The target is hemerythrin from Comamonadaceae.

Target sequence: MKLAAPLVTWQNSYALGLEEIDEQHKMLFDIMNRIWEGIVRNADATTIGSALEDLERYTVLHFTEEETFMRSIRYPNFDAHVALHRRFVQRVAEEKAKAQSGERISLELLHFLRDWLVNHILVEDKRYVTQFQTEKHHTSLLGRFFARLGKKTA

Starting binder sequence: SREKMLRRLRLTMEAFNEVMAEYREELRTGAGLSEEEKARQAEEAKTLRAFMPVVVAEDNYLQ

The predicted pose of the binder on its target:
Amino acid sequence: MKLAAPLVTWQNSYALGLEEIDEQHKMLFDIMNRIWEGIVRNADATTIGSALEDLERYTVLHFTEEETFMRSIRYPNFDAHVALHRRFVQRVAEEKAKAQSGERISLELLHFLRDWLVNHILVEDKRYVTQFQTEKHHTSLLGRFFARLGKKTA
Amino acid sequence: SREKMLRRLRLTMEAFNEVMAEYREELRTGAGLSEEEKARQAEEAKTLRAFMPVVVAEDNYLQ
């Protein structure tokens, strides 16, 4: 079976500059690509169900890490960002439950989840990173120095 | 390579000068910082000033 194009491919524009968070985003993409490949290959329900459980579990872990970071920097739009996270997790949990009951996951759903995640990174996650960098600039000279040096040497 | 080291030195000095200029302006205007934040910035400024001669010394050693 020849490999089809992945559902999502990491691009440099997705990078927030927070290494651990960026790696977590790459892992979410990998999990979504595994679900996509499983559906294209007509993998059995156990294989697809396991990948959905991985998606749910890793999404919760990832969003918990982001929320902890946002709380630690006192991000002003924290509640609105968490509400977006809860809606996504709820949708993933619903799709996992459907798969566990024997329903097939639609390819349209995977496209929707991919689009949601990519837009969330590019708009909402970039917003909290920008806020963090602005606050670091104001409150830590060492932080500002190394951030500025990093931009100049990138 | 030596060229990369010289470029890095120049960029390091630029970052230092820019940050120290911002710091001096914030001191002049008061910036709304707490006394704890001001004390931390003063200590970090000392660290940055002490760091820059070390960078220059390393470059001279590698010549």
């Amino acid at each position: 079976m020849k490999l089809a194009a992945p559902l999502v491919t990491w691009q440099n524009s997705y990078a927030l500059g927070l290494e651990e968070i960026d790696e977590q985003h790459k892992m979410l993409f990998d999990i979504m690509n595994r679900i996509w490949e499983g559906i294209v290959r007509n993998a059995d329900a156990t294989t697809i169900g396991s990948a959905l459980e991985d998606l749910e579990r890793y999404t919760v872990l990832h969003f918990t890490e982001e929320e902890t970071f946002m709380r630690s920097i006192r991000y002003p739009n924290f509640d609105a960002h968490v509400a977006l996270h809860r809606r996504f997790v709820q949708r993933v949990a619903e799709e996992k439950a459907k798969a566990q009951s024997g329903e097939r996951i639609s390819l349209e759903l995977l496209h929707f989840l991919r689009d949601w995640l990519v837009n969330h990174i590019l708009v909402e996650d970039k917003r909290y990173v920008t806020q963090f960098q602005t606050e670091k600039h104001h409150t830590s000279l060492l932080g500002r120095f190394f951030a500025r040096l990093g931009k100049k040497t990138a | 390579s030596r060229e990369k080291m010289l470029r890095r030195l120049r960029l390091t000095m630029e970052a230092f000068n820019e940050v120290m200029a911002e710091y001096r302006e914030e001191l002049r205007t008061g910036a709304g910082l707490s006394e704890e934040e001001k004390a931390r910035q003063a200590e970090e400024a000392k660290t940055l000033r002490a760091f820059m001669p070390v960078v220059v010394a390393e470059d001279n050693y590698l010549q």

Every structure and binding outcome described here is computed, and none has been measured.

## Round 1: A15K

A15K makes the starting design a poorer predicted binder and is dropped. A15, in the binder's first helix, nestles among the target's F145, R148, L149 and K152. The variant cannot be placed reliably, but a long, positive side chain probably fits badly in a tight space flanked by positive charges.

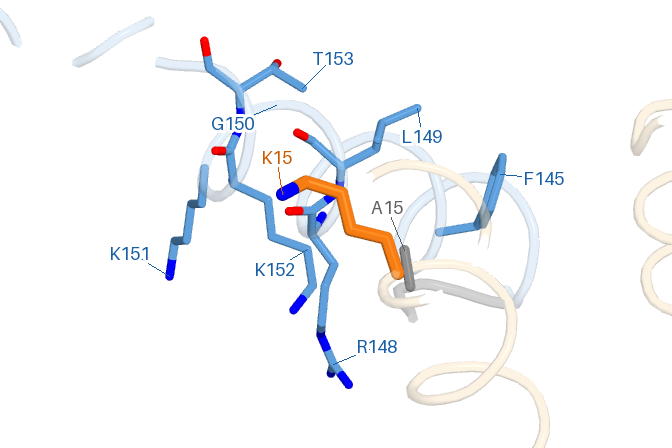
A15K overlaid on the earlier pose near target F145, R148, L149 and K152, with the old side chain gray, the new one orange and target residues blue. The close-ups each come from a single predicted structure, whose polar contacts are dashed; the text follows the consensus of the predictions, so the two can differ.

## Round 2: F16D

F16D is predicted to destabilize the complex and is also rejected. The binder's F16 lies against target F145, whereas the aspartate variant has no dependable pose. A carboxylate is presumably costly beside this nonpolar surface.

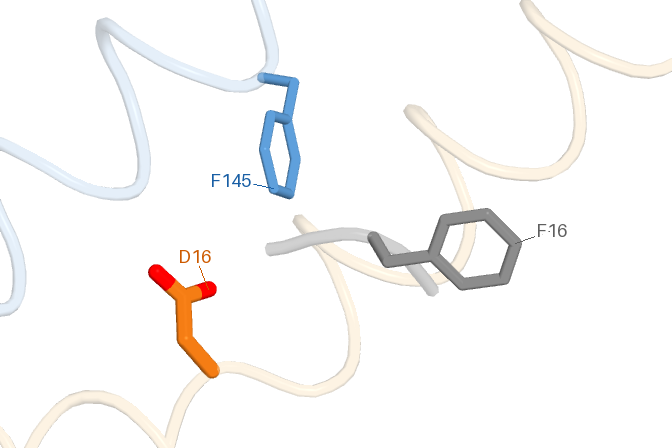
F16D overlaid on the earlier pose beside target F145.

## Round 3: A15K, E37D, F51Y

With A15K, E37D and F51Y together, predicted affinity decreases, so the starting design remains the current lead. In the binder's second helix, E37 only grazes target T139, while F51 meets target F145. The variant's placement is uncertain. Since A15K is unfavorable alone, the result says little about its companions.

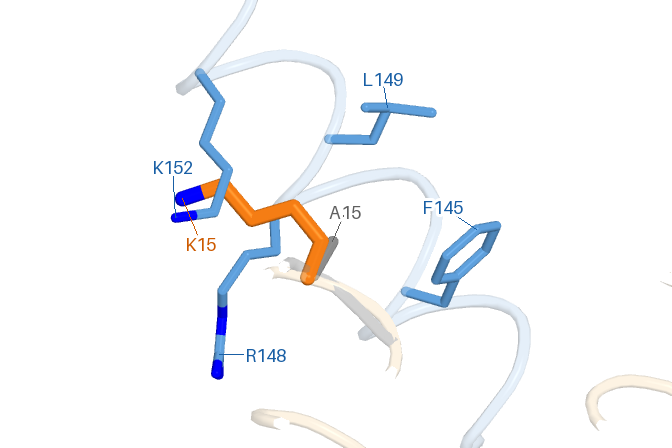
A15K overlaid on the earlier pose among target F145, R148, L149 and K152.

## Round 4: L48W

The modelled interaction gets weaker with L48W, which is discarded. The binder's L48 rests on target L142 and F145. Tryptophan preserves hydrophobicity, but its double ring may be too bulky here, although no reliable pose is available to confirm this.

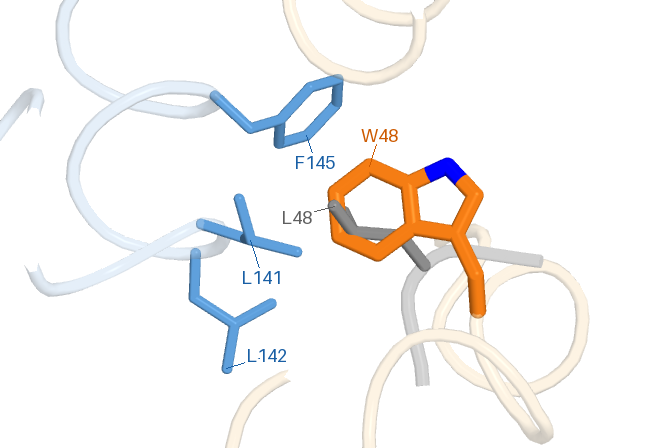
L48W overlaid on the earlier pose near target L141, L142 and F145.

## Round 5: E22Y, T47W, L48E

E22Y, T47W and L48E yield a far poorer predicted binder, and none is kept. The binder gives up E22, which forms salt bridges with target R144 and R148, enlarges T47 beside target L142, and puts a charge where L48 covers target L142 and F145. Any of these could contribute, and the variant's position cannot be established.

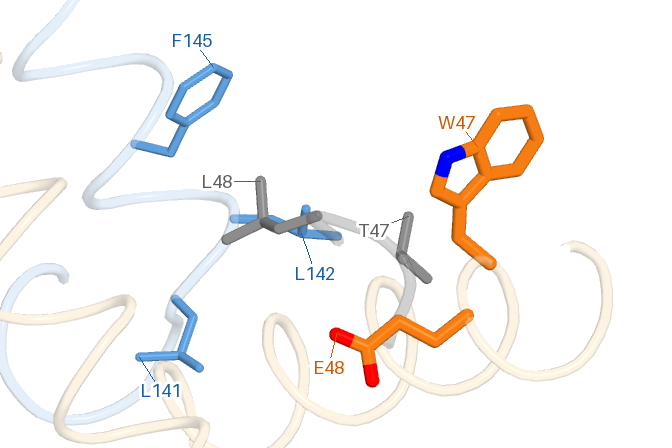
T47W and L48E overlaid on the earlier pose near target L141, L142 and F145.

## Round 6: R7K, A15L, E18Y

The modelled interface deteriorates with R7K, A15L and E18Y, leaving the current lead unchanged. The binder's R7 merely brushes target K152, but E18 pairs with both R148 and K152 of the target. No trustworthy pose emerges. Tyrosine cannot supply those salt bridges, and leucine may crowd position 15 as lysine seems to, but the effects are inseparable.

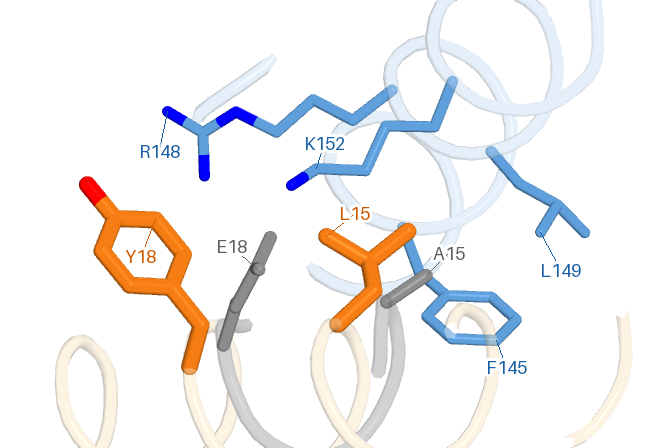
A15L and E18Y near target F145, R148, L149 and K152.

## Round 7: L48F

L48F is predicted to stabilize the complex, and this variant becomes the current lead. Phenylalanine keeps leucine's contacts with target L142 and F145 and also reaches L141. Elsewhere, binder R8 gains a salt bridge to target E20, and binder F51 meets target E65 and T68. Binder Q41 loses contact with target L141, and binder E44 and T47 no longer nestle against target L142. A single ring plausibly covers this hydrophobic patch better than leucine without the bulk of tryptophan.

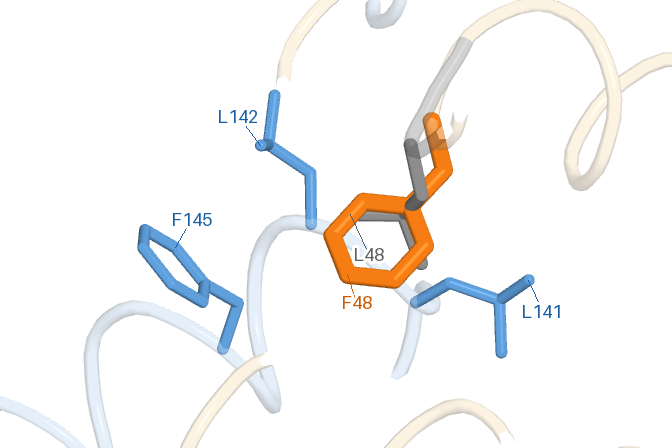
L48F against target L141, L142 and F145, with the old binder overlaid on the new pose.

## Round 8: L11M, T47I, F51L

Predicted affinity decreases with L11M, T47I and F51L, and all are set aside. In the current lead, L11 touches target K152, T47 touches target S72, and F51 spans target E65, T68, L142, F145 and F146. The variant has no well-defined pose. Leucine may cover less of that broad surface, though F51L is not tested alone.

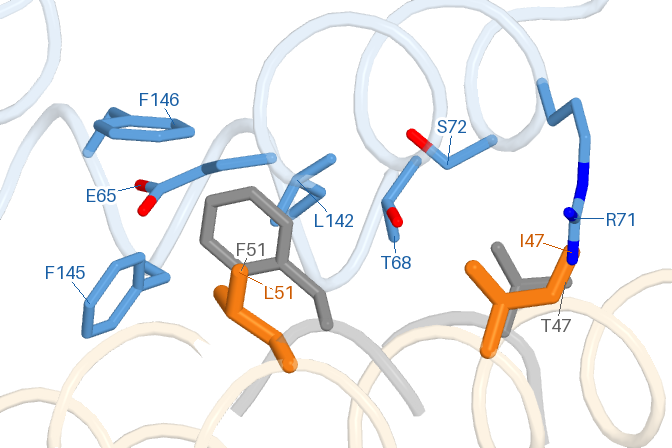
F51L and T47I near target E65, T68, S72, L142, F145 and F146.

## Round 9: Q41D, E44D, D59Y

Q41D, E44D and D59Y produce a far better predicted binder, which takes over as the current lead. Binder Q41 has no consistent target partner, whereas D41 hydrogen-bonds to the backbone of target L141. Binder D44 retains E44's bond to that backbone and adds hydrogen bonds to target S140 and the L142 backbone, plus a salt bridge to target R74. Short carboxylates suit the start of a helix, where backbone NH groups are exposed. D59Y removes a negative charge near target E20, although the tyrosine finds no steady partner.

Binder K4 also pairs with target E23, and binder M5 meets target M27 and Y58, while some contacts fade, including binder F16 with target F145. Better hydrogen bonding and reduced repulsion may both contribute, and no substitution can be credited alone.

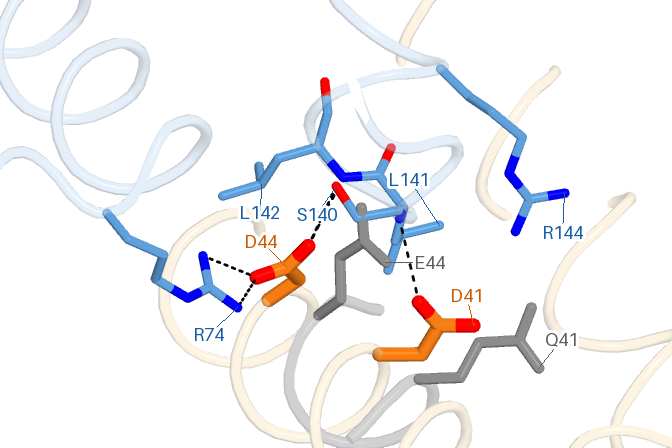
E44D and Q41D near target R74, S140, L141, L142 and R144.

## Round 10: E22T, E26A, R40S

E22T, E26A and R40S leave predicted affinity essentially unchanged and are not adopted. The binder loses the salt bridges from E22 to target R148 and from E26 to target R144. However, S40 hydrogen-bonds to target R74, replacing an arginine that places like charges together, and binder D41 picks up target R144. These gains and losses may cancel.

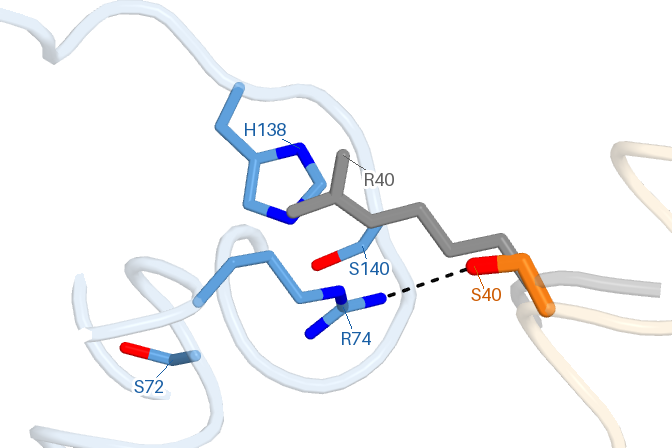
R40S near target S72, R74, H138 and S140.

## Round 11: F16L, E18V, Y61L

The modelled interface deteriorates sharply with F16L, E18V and Y61L, so the current lead stands. Beforehand, binder F16 only skims target F145, E18 forms salt bridges with target R148 and K152, and binder Y61 leans on target R57. The variant cannot be positioned with confidence. As in round 6, losing E18's charge is a plausible but unisolated cause.

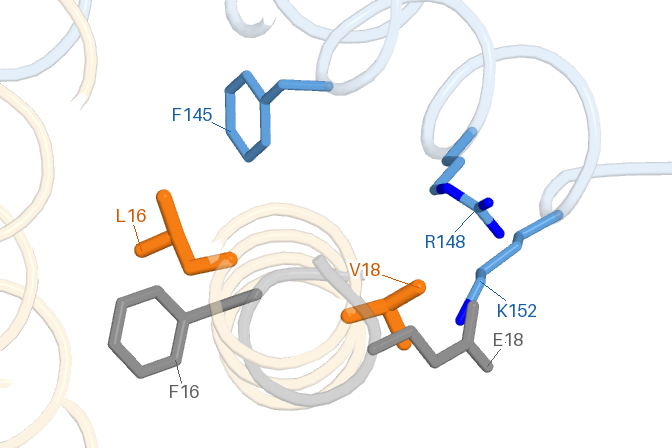
E18V and F16L near target F145, R148 and K152.

## Round 12: V54Y

V54Y weakens the modelled interaction and is rejected. Binder V54 sits against target L61 and T64; tyrosine keeps T64 but trades L61 for V60. Binder E58 gains contact with target R57, but binder L9, D44 and F51 lose interactions with target L61, S140 and T68, respectively. The larger side chain seems to disturb the fit well beyond its own position.

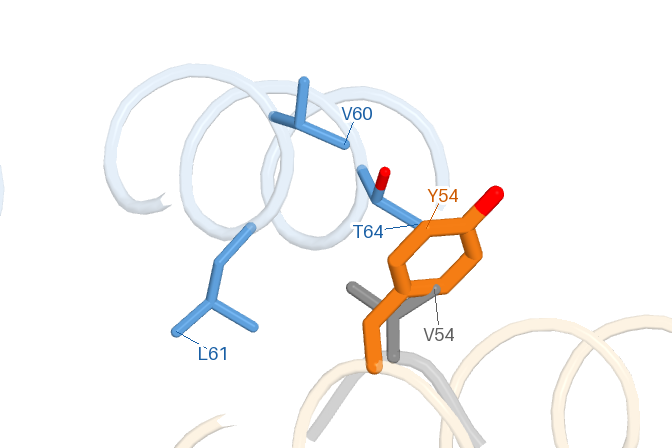
V54Y beside target V60, L61 and T64.

## Round 13: V54R

V54R is predicted to destabilize the complex severely and is not retained. Arginine touches only target T64, and the same interactions of binder L9, D44 and F51 disappear, although binder K4 reaches target M27. Both replacements lose target L61, suggesting that a compact nonpolar residue fits best here, with charge perhaps adding to the penalty.

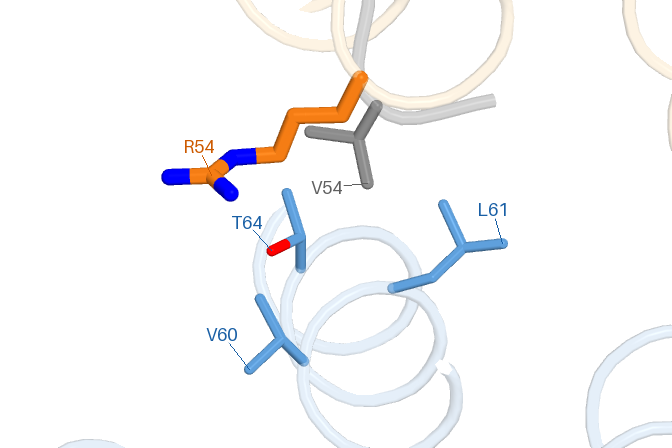
V54R beside target V60, L61 and T64.

## Round 14: K4Q

With K4Q, the modelled interaction is about as strong as before, and the current lead keeps K4. Glutamine forfeits the lysine's salt bridge to target E23 and finds no regular partner. That ion pair probably contributes little, as is common where water competes for charges.

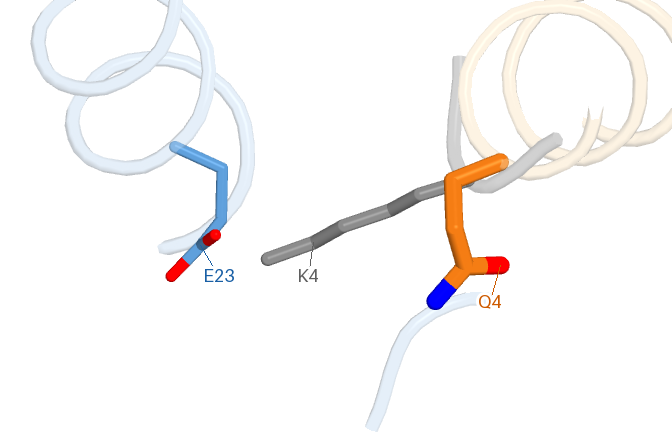
K4Q near target E23.

## Round 15: T12M, Y23R, F51Y

T12M, Y23R and F51Y give a poorer predicted binder and are dropped. Binder M12 adds target L149 to the existing F145 contact, and Y51 keeps phenylalanine's contacts while hydrogen-bonding to target E65. Binder R23 still touches target L141 but brings a positive charge close to target R144. Meanwhile, binder D41 loses its bond to the target L141 backbone, and D44 its salt bridge to target R74. Repulsion and these losses may outweigh the added contacts.

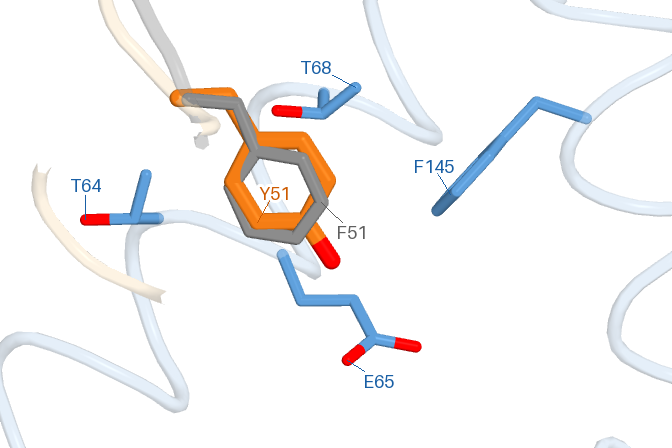
F51Y among target T64, E65, T68 and F145.

## Round 16: Y23H, E36A, F48M

The modelled interface improves with Y23H, E36A and F48M, and all are carried into the current lead. Binder H23 touches target L141 as tyrosine does, M48 keeps phenylalanine's contacts with target L141, L142 and F145, and position 36 has no steady target partner either way. Farther off, binder R8 gains a salt bridge to target E19 and closer contact with E20, and binder E58 meets target R57. Flexible methionine may let the helices settle differently, but the local contacts do not explain the gain.

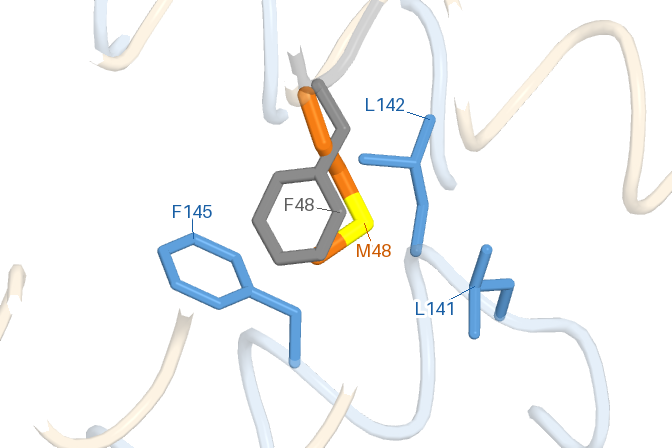
F48M against target L141, L142 and F145.

## Round 17: V19I

V19I makes no appreciable difference to predicted affinity, so valine stays. At this binder position, both side chains contact target L141, R144, F145 and R148. The extra methylene appears to be accommodated without reaching anything new.

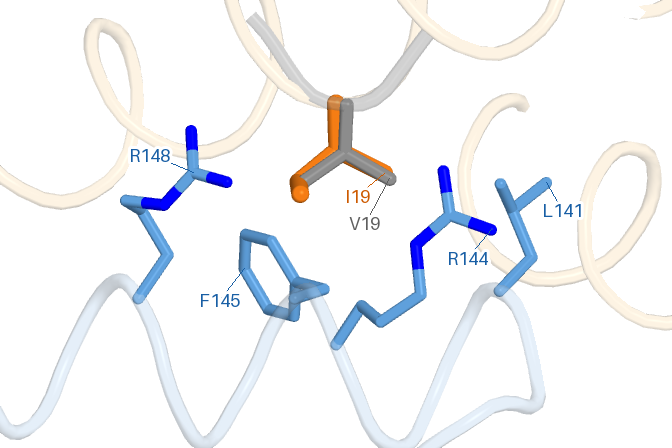
V19I among target L141, R144, F145 and R148.

## What the predictions favor

The best design is that of round 16, a far better predicted binder than the start, with a confidently modelled interface. It carries Y23H, E36A, Q41D, E44D, L48M and D59Y.

Final binder sequence: SREKMLRRLRLTMEAFNEVMAEHREELRTGAGLSEAEKARDAEDAKTMRAFMPVVVAEYNYLQ

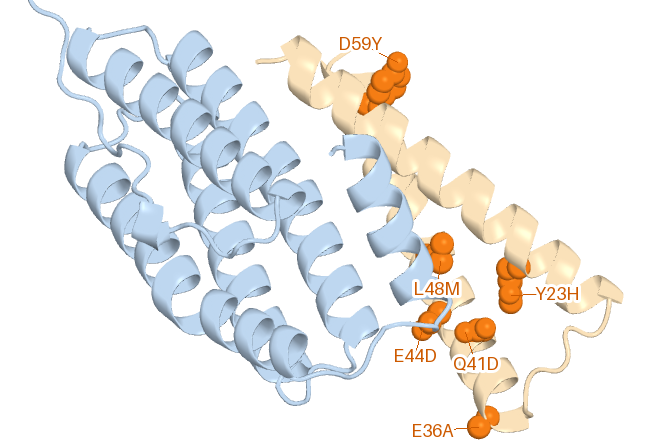
The final complex, with the target pale blue, the binder pale orange and side chains that differ from the start as orange spheres.

The predictions favor nonpolar coverage of target L141, L142 and F145. Binder position 48 does well with phenylalanine or methionine, position 19 accepts valine or isoleucine, and phenylalanine at 51 extends the contact to target T64, E65 and T68. Compact residues are preferred elsewhere, with alanine at 15 against target F145 and L149, and valine at 54 against target L61.

Around this center, the models favor acidic side chains. Binder D41 and D44 engage the target backbone at L141 and L142, with D44 also pairing with target R74, and binder E18 bridges target R148 and K152, although these roles are inferred from combined substitutions. Outlying salt bridges matter less: binder K4 is dispensable, and E22 and E26 can be replaced when R40S accompanies them.

The predictions argue against lysine at binder position 15, aspartate at 16, tryptophan at 48, and tyrosine or arginine at 54. More tentatively, they discourage removing the charge at 18 or placing like charges together, such as a binder arginine beside target R144 or a binder aspartate near target E20.